User: This target offers a binder a mixed surface: positively charged side chains stand beside hydrophobic patches, polar groups and exposed backbone. A small protein has to answer the charge without giving up close packing. What are the two starting sequences?

Reply: The target is a DUF1850 domain-containing protein from Actinomycetes, and the binder is a 92-residue miniprotein. Every structure and every outcome discussed here is a computer prediction, not a laboratory measurement.

Target sequence: MLVVLILPGDIQAVGLRLEIVDQTRQRVLFVREVEAADRLLLEHTHSVTKRPVEEVFSVGRGGIAMEELRFDEFGANLPAGPQTIGGVTTTFRHEDAGYYRVLHHGRPLGTVPLRVGGPKVDHVLTLPGGDRVRLLDLAPRGTNVELGIRGVPRATSE
Starting binder sequence: MKFIFTDKDEFDILLEISKGGSEYEVDGLKVTISYSEDPDVRTLTLKIEDDNYKVTLTIKQDENGNFEAESSEDYTTMMSYIDEVIEEYLEQ

Backbone model:
């Protein structure tokens, strides 16, 4: 019988781990240790406009939160003003160069499900510290994946 | 979730897809597109289902040409499904 022995001083805090999971097979495709308040950037190319779309997330014990949506196409299928979602009102900003920023103010998402786009969409996740992960390097186009945060012990484990 | 949908080109693409039939299978997705029209409103409903999720987008265009949309999912999830349907359609 395995007995979990945690010595005094070995567990000081619960760490956070970003995981990307194949939802069909429930198989973890990617892991990275992260800290609370770290930021993630998800980029892709919009299938119709062919313009970049950027989404900024933050991480925490409650999972992933939405911080910002950024785009530069005028009149697209993107928000044209403030919206209230789940009790959070977004802030819409039109920047000087025609660039738009929609602030979500840490709106809780928990996890982020998405379907991996093809090479023309090309989802790329930028991690804290600047490492980039191309989702097509993890899974074929059309794979249903989920970005999530898991709490892990920081202490020495058996 | 409700948002203003202002991209006529995406509406026209989805409408064109709907003219080929109301149900498709695209790379493991079951896609249902319905279109209806009355004197005041054009409505397009897109349902996309894979093994794990069923997402729904409803787009309405009023008599003045203004668009409004309602989505079952957040932006990231919904965009990834819509982009896949459009990419698969355009590649065929």
């Amino acid at each position: 019988m395995l007995v979990v022995l945690i010595l005094p001083g070995d567990i000081q805090a619960v760490g956070l781990r970003l995981e990307i999971v194949d939802q069909t097979r429930q198989r973890v495709l990617f892991v990275r240790e992260v800290e609370a308040a770290d930021r993630l950037l998800l980029e892709h190319t919009h299938s119709v406009t062919k313009r970049p779309v950027e989404e900024v997330f933050s991480v925490g014990r409650g999972g992933i939160a939405m911080e910002e949506l950024r785009f530069d196409e005028f009149g697209a299928n993107l928000p044209a003003g403030p919206q209230t979602i789940g009790g959070v009102t977004t802030t819409f900003r039109h920047e000087d160069a025609g660039y738009y920023r929609v602030l979500h103010h840490g709106r809780p998402l928990g996890t982020v499900p998405l379907r991996v786009g093809g090479p023309k969409v090309d989802h790329v996740l930028t991690l804290p510290g600047g490492d980039r992960v191309r989702l097509l390097d993890l899974a074929p186009r059309g794979t249903n994946v989920e970005l999530g945060i898991r709490g892990v012990p920081r202490a020495t484990s058996e | 979730m409700k948002f203003i949908f202002t991209d006529k080109d995406e509406f026209d693409i989805l409408l064109e897809i709907s003219k080929g039939g109301s149900e498709y299978e695209v790379d493991g997705l079951k896609v249902t597109i319905s279109y209806s029209e009355d004197p005041d409103v054009r409505t397009l409903t897109l349902k996309i289902e894979d093994d794990n999720y069923k997402v729904t987008l409803t787009i309405k265009q009023d008599e003045n040409g203004n668009f409004e949309a309602e989505s079952s999912e957040d932006y990231t999830t919904m965009m990834s499904y819509i982009d896949e349907v459009i990419e698969e359609y355009l590649e065929q």

The target's positive charges here include K50, R107, R115, K120 and R141. Its V48, L78, V112 and P113 offer hydrophobic surface. The binder meets them mainly with its second helix, residues 75 to 91, and with several loops. This starting binder is the first parent.

User: Take I86M, on that second helix. What does I86 do in the parent?

Reply: It rests against the target's S47 and V48. The I86M variant is a far poorer predicted binder, so the parent stays. The model finds no reliable placement for it, which leaves no new contacts to read. Both side chains are hydrophobic and similar in size, so the contacts don't explain so large a drop.

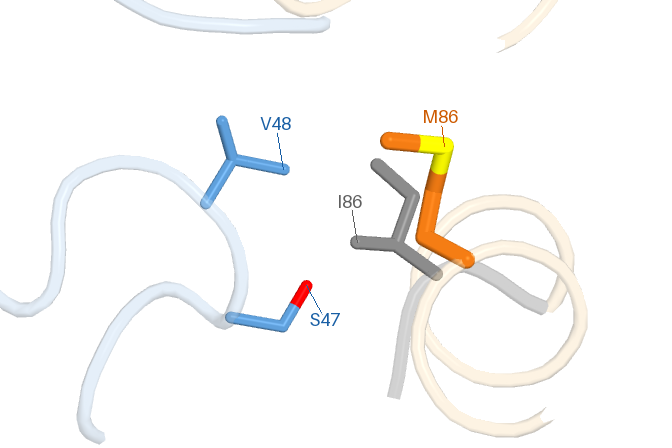
Close-up of I86M beside the target's S47 and V48, with the old side chain in gray, the new one in orange and the target's residues in blue. These views use one predicted model apiece and draw its polar contacts as dashes; the text counts only contacts that most of the models share.

User: Next is E10M/Y53K/M79Y/Y81F. What are those four residues touching?

Reply: E10, on the first helix, lies against the target's V48 and hydrogen-bonds to N77. Y53, in a loop, hydrogen-bonds to Q23 and covers P113 and N144. On the second helix, M79 contacts H44, while Y81 covers R115 and hydrogen-bonds to N144.

The modelled interface deteriorates severely, and the parent is kept. No trustworthy pose emerges. Y81F removes a hydroxyl from a residue that hydrogen-bonds to the target, which may hurt, but with four mutations together none can be blamed.

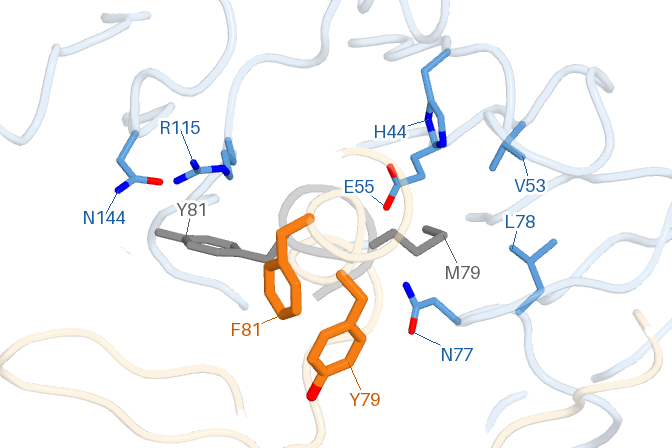
Close-up of M79Y and Y81F, with the target's H44, V53, E55, N77, L78, R115 and N144.

User: And F5Q/L29V/I86M/E87D?

Reply: F5, in a loop, sits on the target's N77, and L29, on a strand, covers R115. I86 still touches S47 and V48. E87, one helix position further on, forms a salt bridge with K50 and lies against S47, K120 and V121.

Predicted affinity is much lower, and the parent is unchanged. Again the binding mode can't be resolved. I86M alone already gives a large drop, so it may account for this one; the other three mutations remain unjudged.

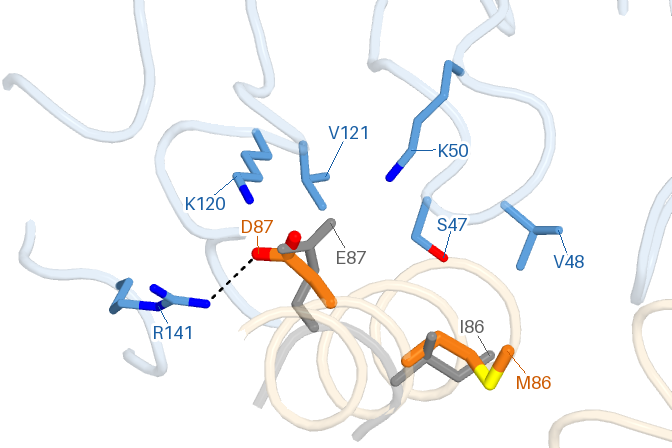
Close-up of I86M and E87D, with the target's S47, V48, K50, K120, V121 and R141.

User: What about I4V/D83K/E87D/E88R?

Reply: I4, in a loop, only grazes the target's L78 and Q83. The other three are on the second helix. D83 hydrogen-bonds to H44 and to both the side chain and backbone of S47, and also contacts V121. E87 pairs with K50, and E88 forms a salt bridge with R141.

This variant scores far below the parent in the predictions and is dropped, without a dependable pose. E88R puts a positive charge where a negative one faced R141, so repulsion is a plausible contributor, though the mutations aren't separated.

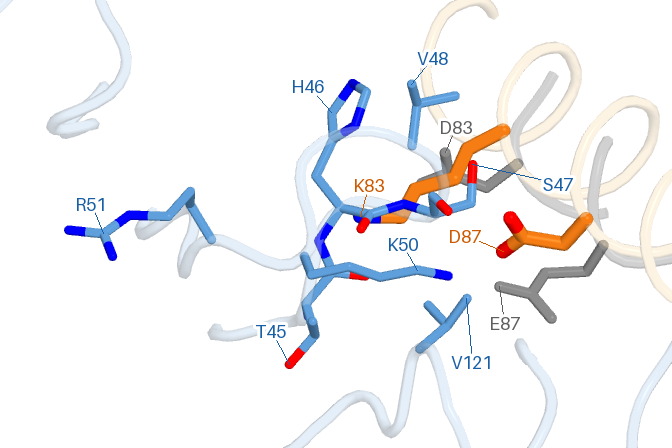
Close-up of D83K and E87D, the variant laid onto the earlier design's pose, with the target's T45, H46, S47, V48, K50, R51 and V121.

User: Then D27K/D83E/E84V/I86E. Where do D27 and E84 sit?

Reply: D27 is in a loop, and its backbone hydrogen-bonds to the target's R115. E84, on the second helix, lies against R115 and forms a salt bridge with R141. D83 and I86 have the contacts already described.

Predicted affinity is about level with the parent's, so nothing is carried forward. K27 now places positive charge near R141, and V84 keeps its contact with R115 but loses the salt bridge. E83 still bonds to the backbone of S47, but not to H44. E86 hydrogen-bonds to S47. Elsewhere, N52 and Y81 lose contacts with N144. Gains and losses may offset each other, but the contacts can't show how.

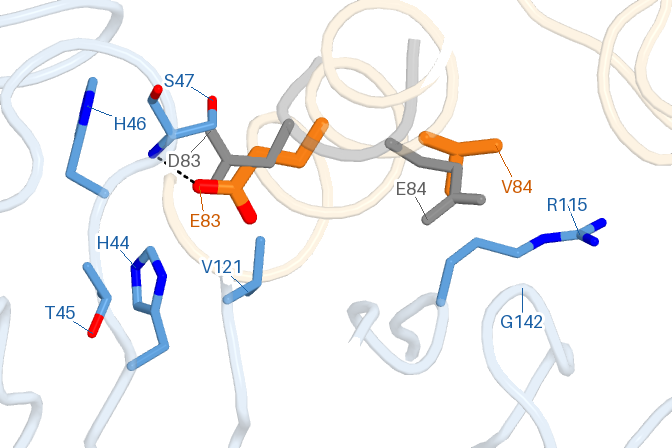
Close-up of D83E and E84V, with the target's H44, T45, H46, S47, R115, V121 and G142.

User: Now K2I alone, near the start of the chain.

Reply: K2 is in a loop, and its backbone, not its charged side chain, hydrogen-bonds to the target's Q83. With K2I, the modelled interface improves, and the mutation is carried into a new parent.

I2 itself comes only marginally close to Q83. The gains are elsewhere: N52 hydrogen-bonds to N144, and Y75 both contacts and hydrogen-bonds to H44. E84 loses its salt bridge with R141, and I86 moves off V48. The benefit belongs to K2I, but its direct contacts don't explain it.

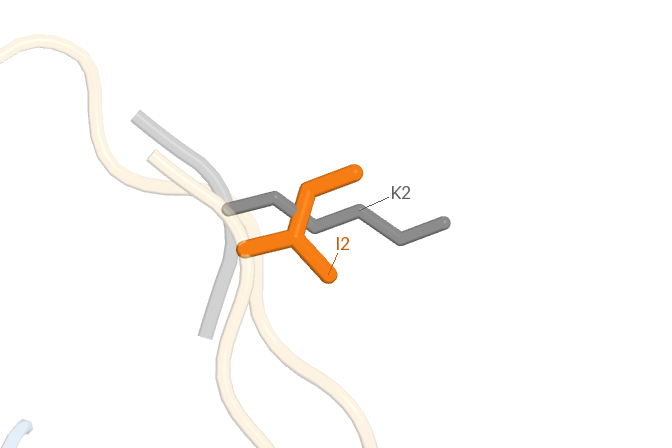
Close-up of K2I, where no target residue is close enough to be drawn.

User: On that new parent, what does T6S do?

Reply: T6 is a loop residue that skims the target's F74 and A80. The variant is predicted to bind about as well as the parent, which stays in place.

S6 skims the same two residues. That fits a small change, since serine keeps the hydroxyl and loses only a methyl group. Further away, D83 bonds to H44 and E84 pairs with R141 instead of R115, while Y53 loses a hydrogen bond to E146.

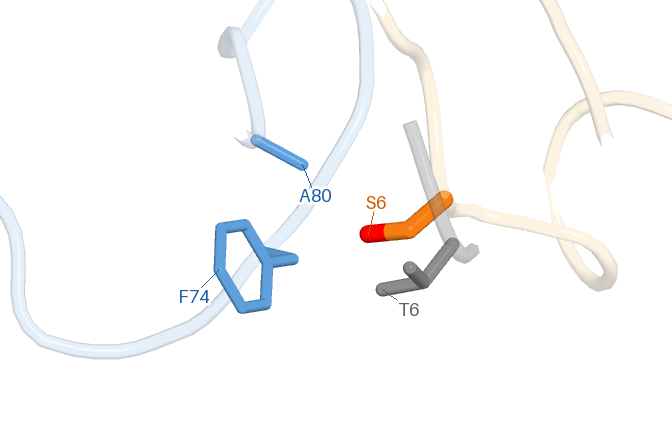
Close-up of T6S, with the target's F74 and A80.

User: And L29G?

Reply: L29, on the binder's second strand, lies against the target's R115. The L29G variant is a much poorer predicted binder, and the parent stands.

The prediction offers no firm pose to compare. Glycine has no side chain to cover R115, so lost packing is a likely reason.

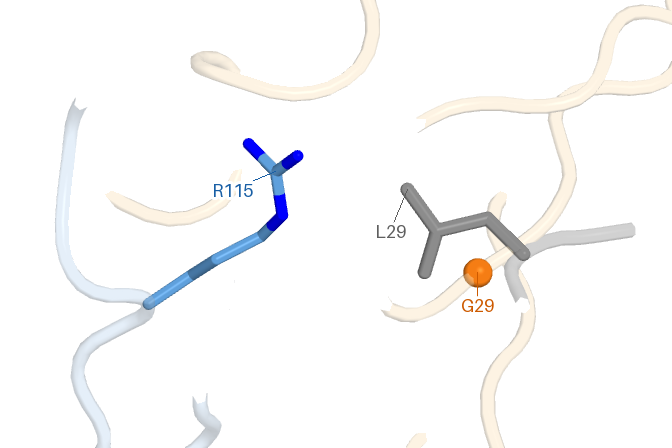
Close-up of L29G, with the target's R115.

User: Consider F3N/F5L/D50F/M79L. What is each residue's role in the current parent?

Reply: F3, in a loop, covers the target's N77, P79 and Q83. F5, close by, only skirts G75, L78 and A80. D50, in another loop, forms a salt bridge with R115 and hydrogen-bonds to N144. M79, on the second helix, rests on H46, A76 and N77.

Predicted affinity decreases sharply, so all four mutations are discarded. The model is unsure how the variant would sit. D50F removes the negative charge facing R115, which probably matters, but the set doesn't isolate it.

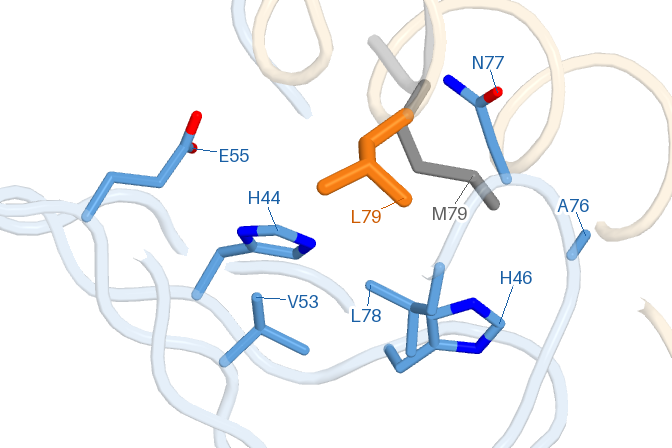
Close-up of M79L, with the target's H44, H46, V53, E55, A76, N77 and L78.

User: What about T6S/E10M/D74E/I82V, also made on the K2I parent?

Reply: T6 has only its slight contact with the target's F74 and A80. E10 lies against A76 and hydrogen-bonds to N77. D74, in the loop before the second helix, forms a salt bridge with R107. I82, on that helix, just reaches N77.

This variant is a better predicted binder. All four mutations join K2I in the new parent.

M10 gives up the hydrogen bond but spreads over V48, A76 and N77. E74 keeps the salt bridge and also touches L109. V82 changes little, and S6 has no lasting contact. E84 regains its salt bridge with R141, while Y53, Y75 and M79 each lose a contact. T6S alone made no real difference earlier, so the gain more likely comes from the others, perhaps from M10's added hydrophobic contact; the set can't settle it.

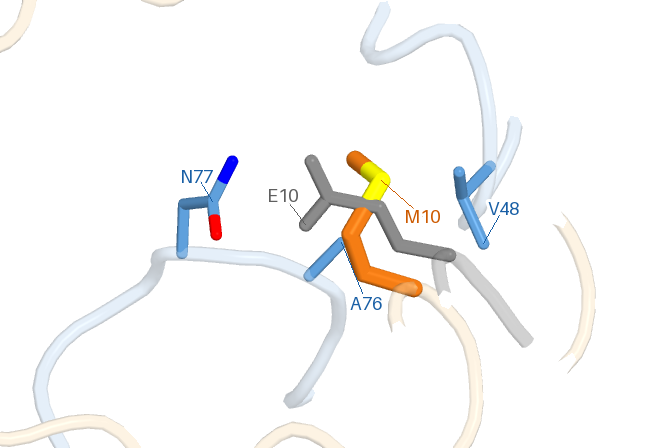
Close-up of E10M, with the target's V48, A76 and N77.

User: From this parent, try Y24R.

Reply: Y24 is on the binder's first strand and has no lasting contact with the target. The variant is nonetheless a poorer predicted binder, and the parent remains.

R24 doesn't reach the target either, and I13 even gains a contact with V48. The interface contacts therefore don't explain the loss.

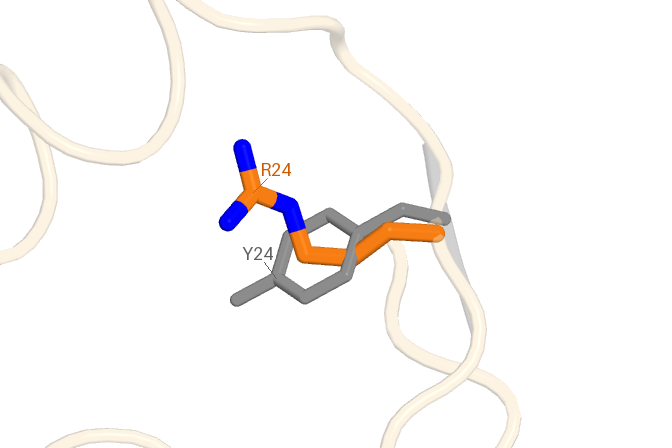
Close-up of Y24R, where no target residue is close enough to be drawn.

User: How about S80G, in the middle of the second helix?

Reply: S80 nestles against the target's L114 and R115, and its side chain hydrogen-bonds to the backbone of R115. The modelled interface deteriorates greatly with S80G, so S80 is kept.

G80 has only a faint contact with R115. F3 gains contacts with N77, L78 and P79, but E87 leaves K120 and E91 loses its salt bridge with R141. The likely reason is the missing hydroxyl, without which residue 80 can't make that hydrogen bond.

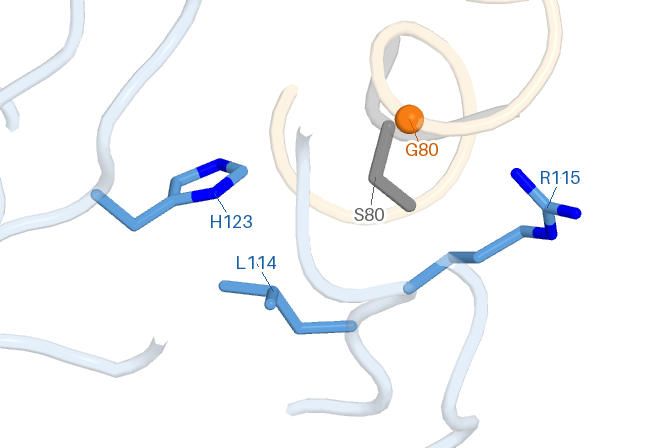
Close-up of S80G, with the target's L114, R115 and H123.

User: And D7L, back in the first loop?

Reply: D7 rests on the target's G75 and A76, and its side chain hydrogen-bonds to the backbone of A76. The D7L variant scores below the parent in the predictions and isn't adopted.

L7 keeps no stable contact with the target. Leucine's side chain can't hydrogen-bond, which probably explains at least part of the loss.

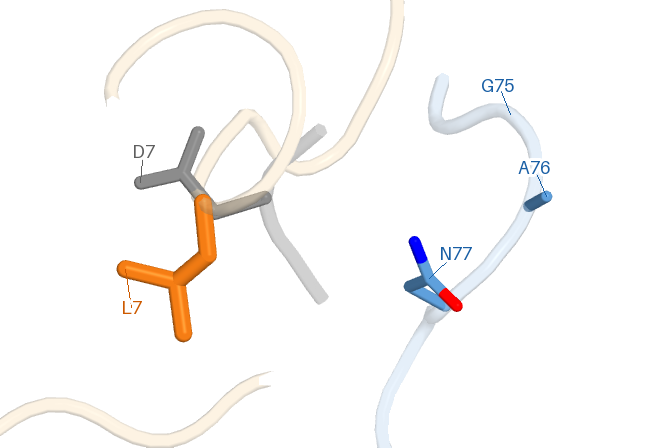
Close-up of D7L, with the target's G75, A76 and N77.

User: Now M1G/F3Y/E74D/M78L. That returns position 74 to its starting residue.

Reply: Yes. E74 currently pairs with the target's R107 and touches L109. M1 and F3, both in the first loop, come only lightly near I85 and Q83 respectively. M78, on the second helix, sits on N77.

Predicted affinity is far lower, and the parent is retained. No credible pose is available. D74 made the R107 salt bridge in earlier parents, so the contacts don't point to a culprit among the four.

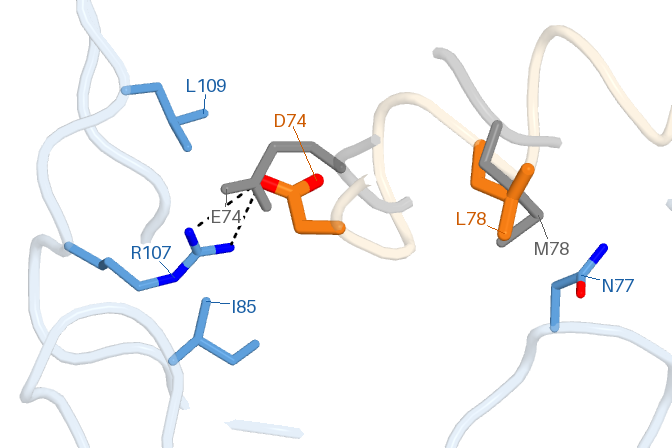
Close-up of E74D and M78L, with the target's N77, I85, R107 and L109.

User: What of M1N/I4Y/Y75N/M78S?

Reply: M1 and I4 have only slight contact with the target, at I85 and Q83. Y75, at the start of the second helix, covers V53, E55, L69 and L78, and M78 covers N77.

The variant is a far weaker predicted binder, and the parent holds. Its pose is too uncertain to interpret. Y75N swaps a large aromatic side chain for a small polar one over a largely hydrophobic patch, a probable cost, though the other three mutations may contribute.

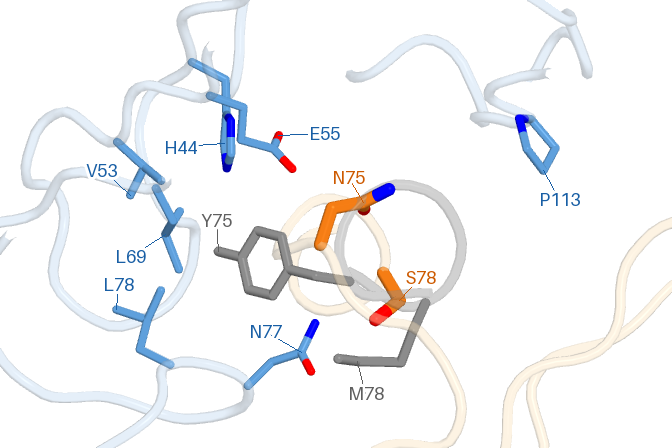
Close-up of Y75N and M78S, with the target's H44, V53, E55, L69, N77, L78 and P113.

User: And I4F/D50R/D83Y/E84M?

Reply: I4 still only brushes the target's Q83. D50 has its salt bridge with R115 and hydrogen bond to N144. D83 bonds to H44 and S47, and E84 pairs with R141.

The modelled interface is much worse, and none of the four is kept. The model can't place this variant securely. D50R would set one positive charge against another at R115, so repulsion is a reasonable suspicion, but not an isolated cause.

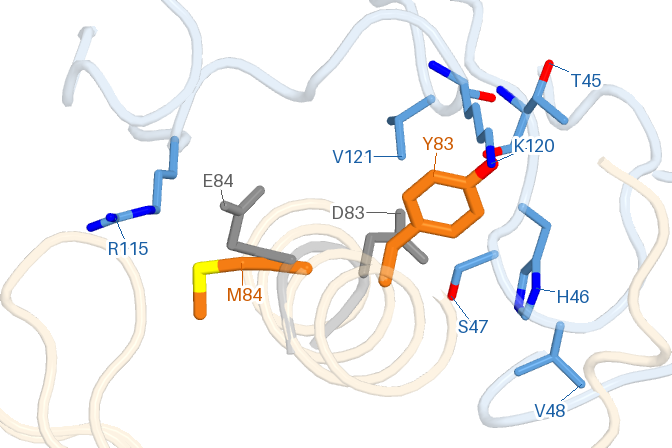
Close-up of D83Y and E84M, the variant laid onto the earlier design's pose, with the target's T45, H46, S47, V48, R115, K120 and V121.

User: E91K is a single charge reversal. What does E91 do?

Reply: E91, near the end of the second helix, forms a salt bridge with the target's R141. Predicted affinity decreases with E91K, and the parent keeps its glutamate.

K91 places like charge close to R141, so repulsion in place of attraction is the likely reason. Y75 and M79 gain contacts with N77 and A76, while M10 loses V48.

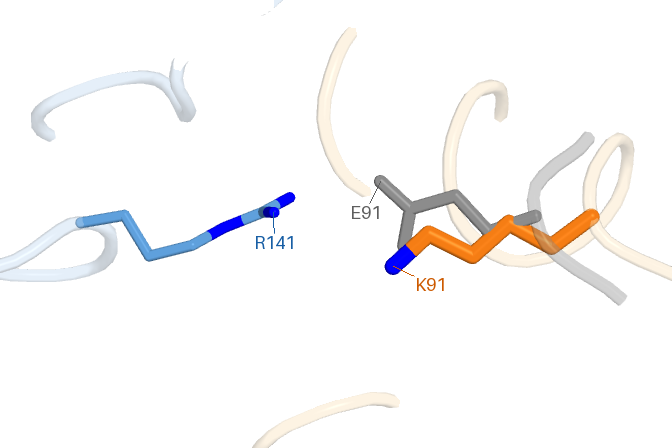
Close-up of E91K, with the target's R141.

User: Then Y81R, on the same helix.

Reply: Y81 covers the target's R115 and hydrogen-bonds to N144. The variant is a poorer predicted binder, so Y81 stays.

R81 keeps both contacts, so their loss isn't the explanation. It does bring a second positive charge beside R115, which may be unfavorable. E84 also loses its salt bridge with R141, and T76 its contact with E55, despite new contacts for I13, Y75 and E84.

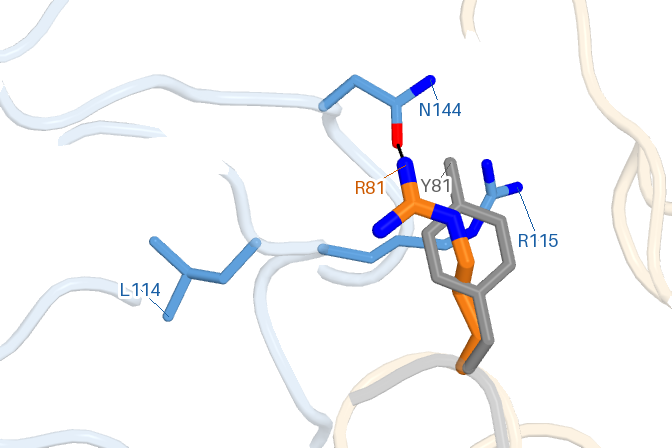
Close-up of Y81R, with the target's L114, R115 and N144.

User: Which design is the best overall, then?

Reply: It is the starting binder with K2I/T6S/E10M/D74E/I82V, and it is a far better predicted binder than the start. Whether it really binds is unknown.

Final binder sequence: MIFIFSDKDMFDILLEISKGGSEYEVDGLKVTISYSEDPDVRTLTLKIEDDNYKVTLTIKQDENGNFEAESSEEYTTMMSYVDEVIEEYLEQ

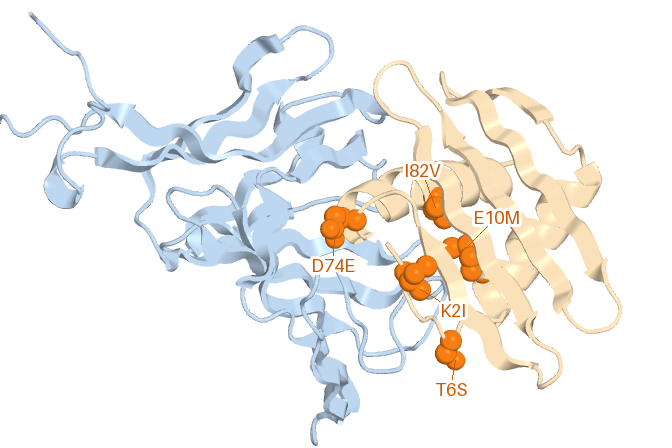
The whole final complex, with the target in pale blue, the binder in pale orange and the side chains that differ from the start as orange spheres.

User: What does this target want from a binder?

Reply: The predictions favor acidic side chains facing the target's positive charges: D50 at R115, E74 at R107, E87 at K50, and E84 and E91 at R141. Only E91 is tested alone. E84 may be less strict, since E84V occurs in a variant that matches its parent.

They also favor small or acidic side chains that hydrogen-bond to the target's backbone: S80 at R115, D7 at A76 and D83 at S47. The first two are supported by single mutations. D83E appears in the variant that holds level, so a longer acid may serve there.

For packing, L29 and Y81 suit R115, and Y75 suits the patch around V53, L69 and L78, though Y75 is tested only in a group. A hydrophobic residue at position 10 looks useful beside V48 and A76, but E10M appears in both a failed set and a successful one. Position 86 is puzzling: I86M alone is costly, yet I86E is tolerated in a group.

What to avoid, above all, is new positive charge near R115 or R141, although D27K shows that it isn't always costly in combination. Glycine at 29 or 80 is also disfavored. Finally, K2I and Y24R show that residues with little direct contact can still shift the prediction, so contacts alone are an incomplete guide.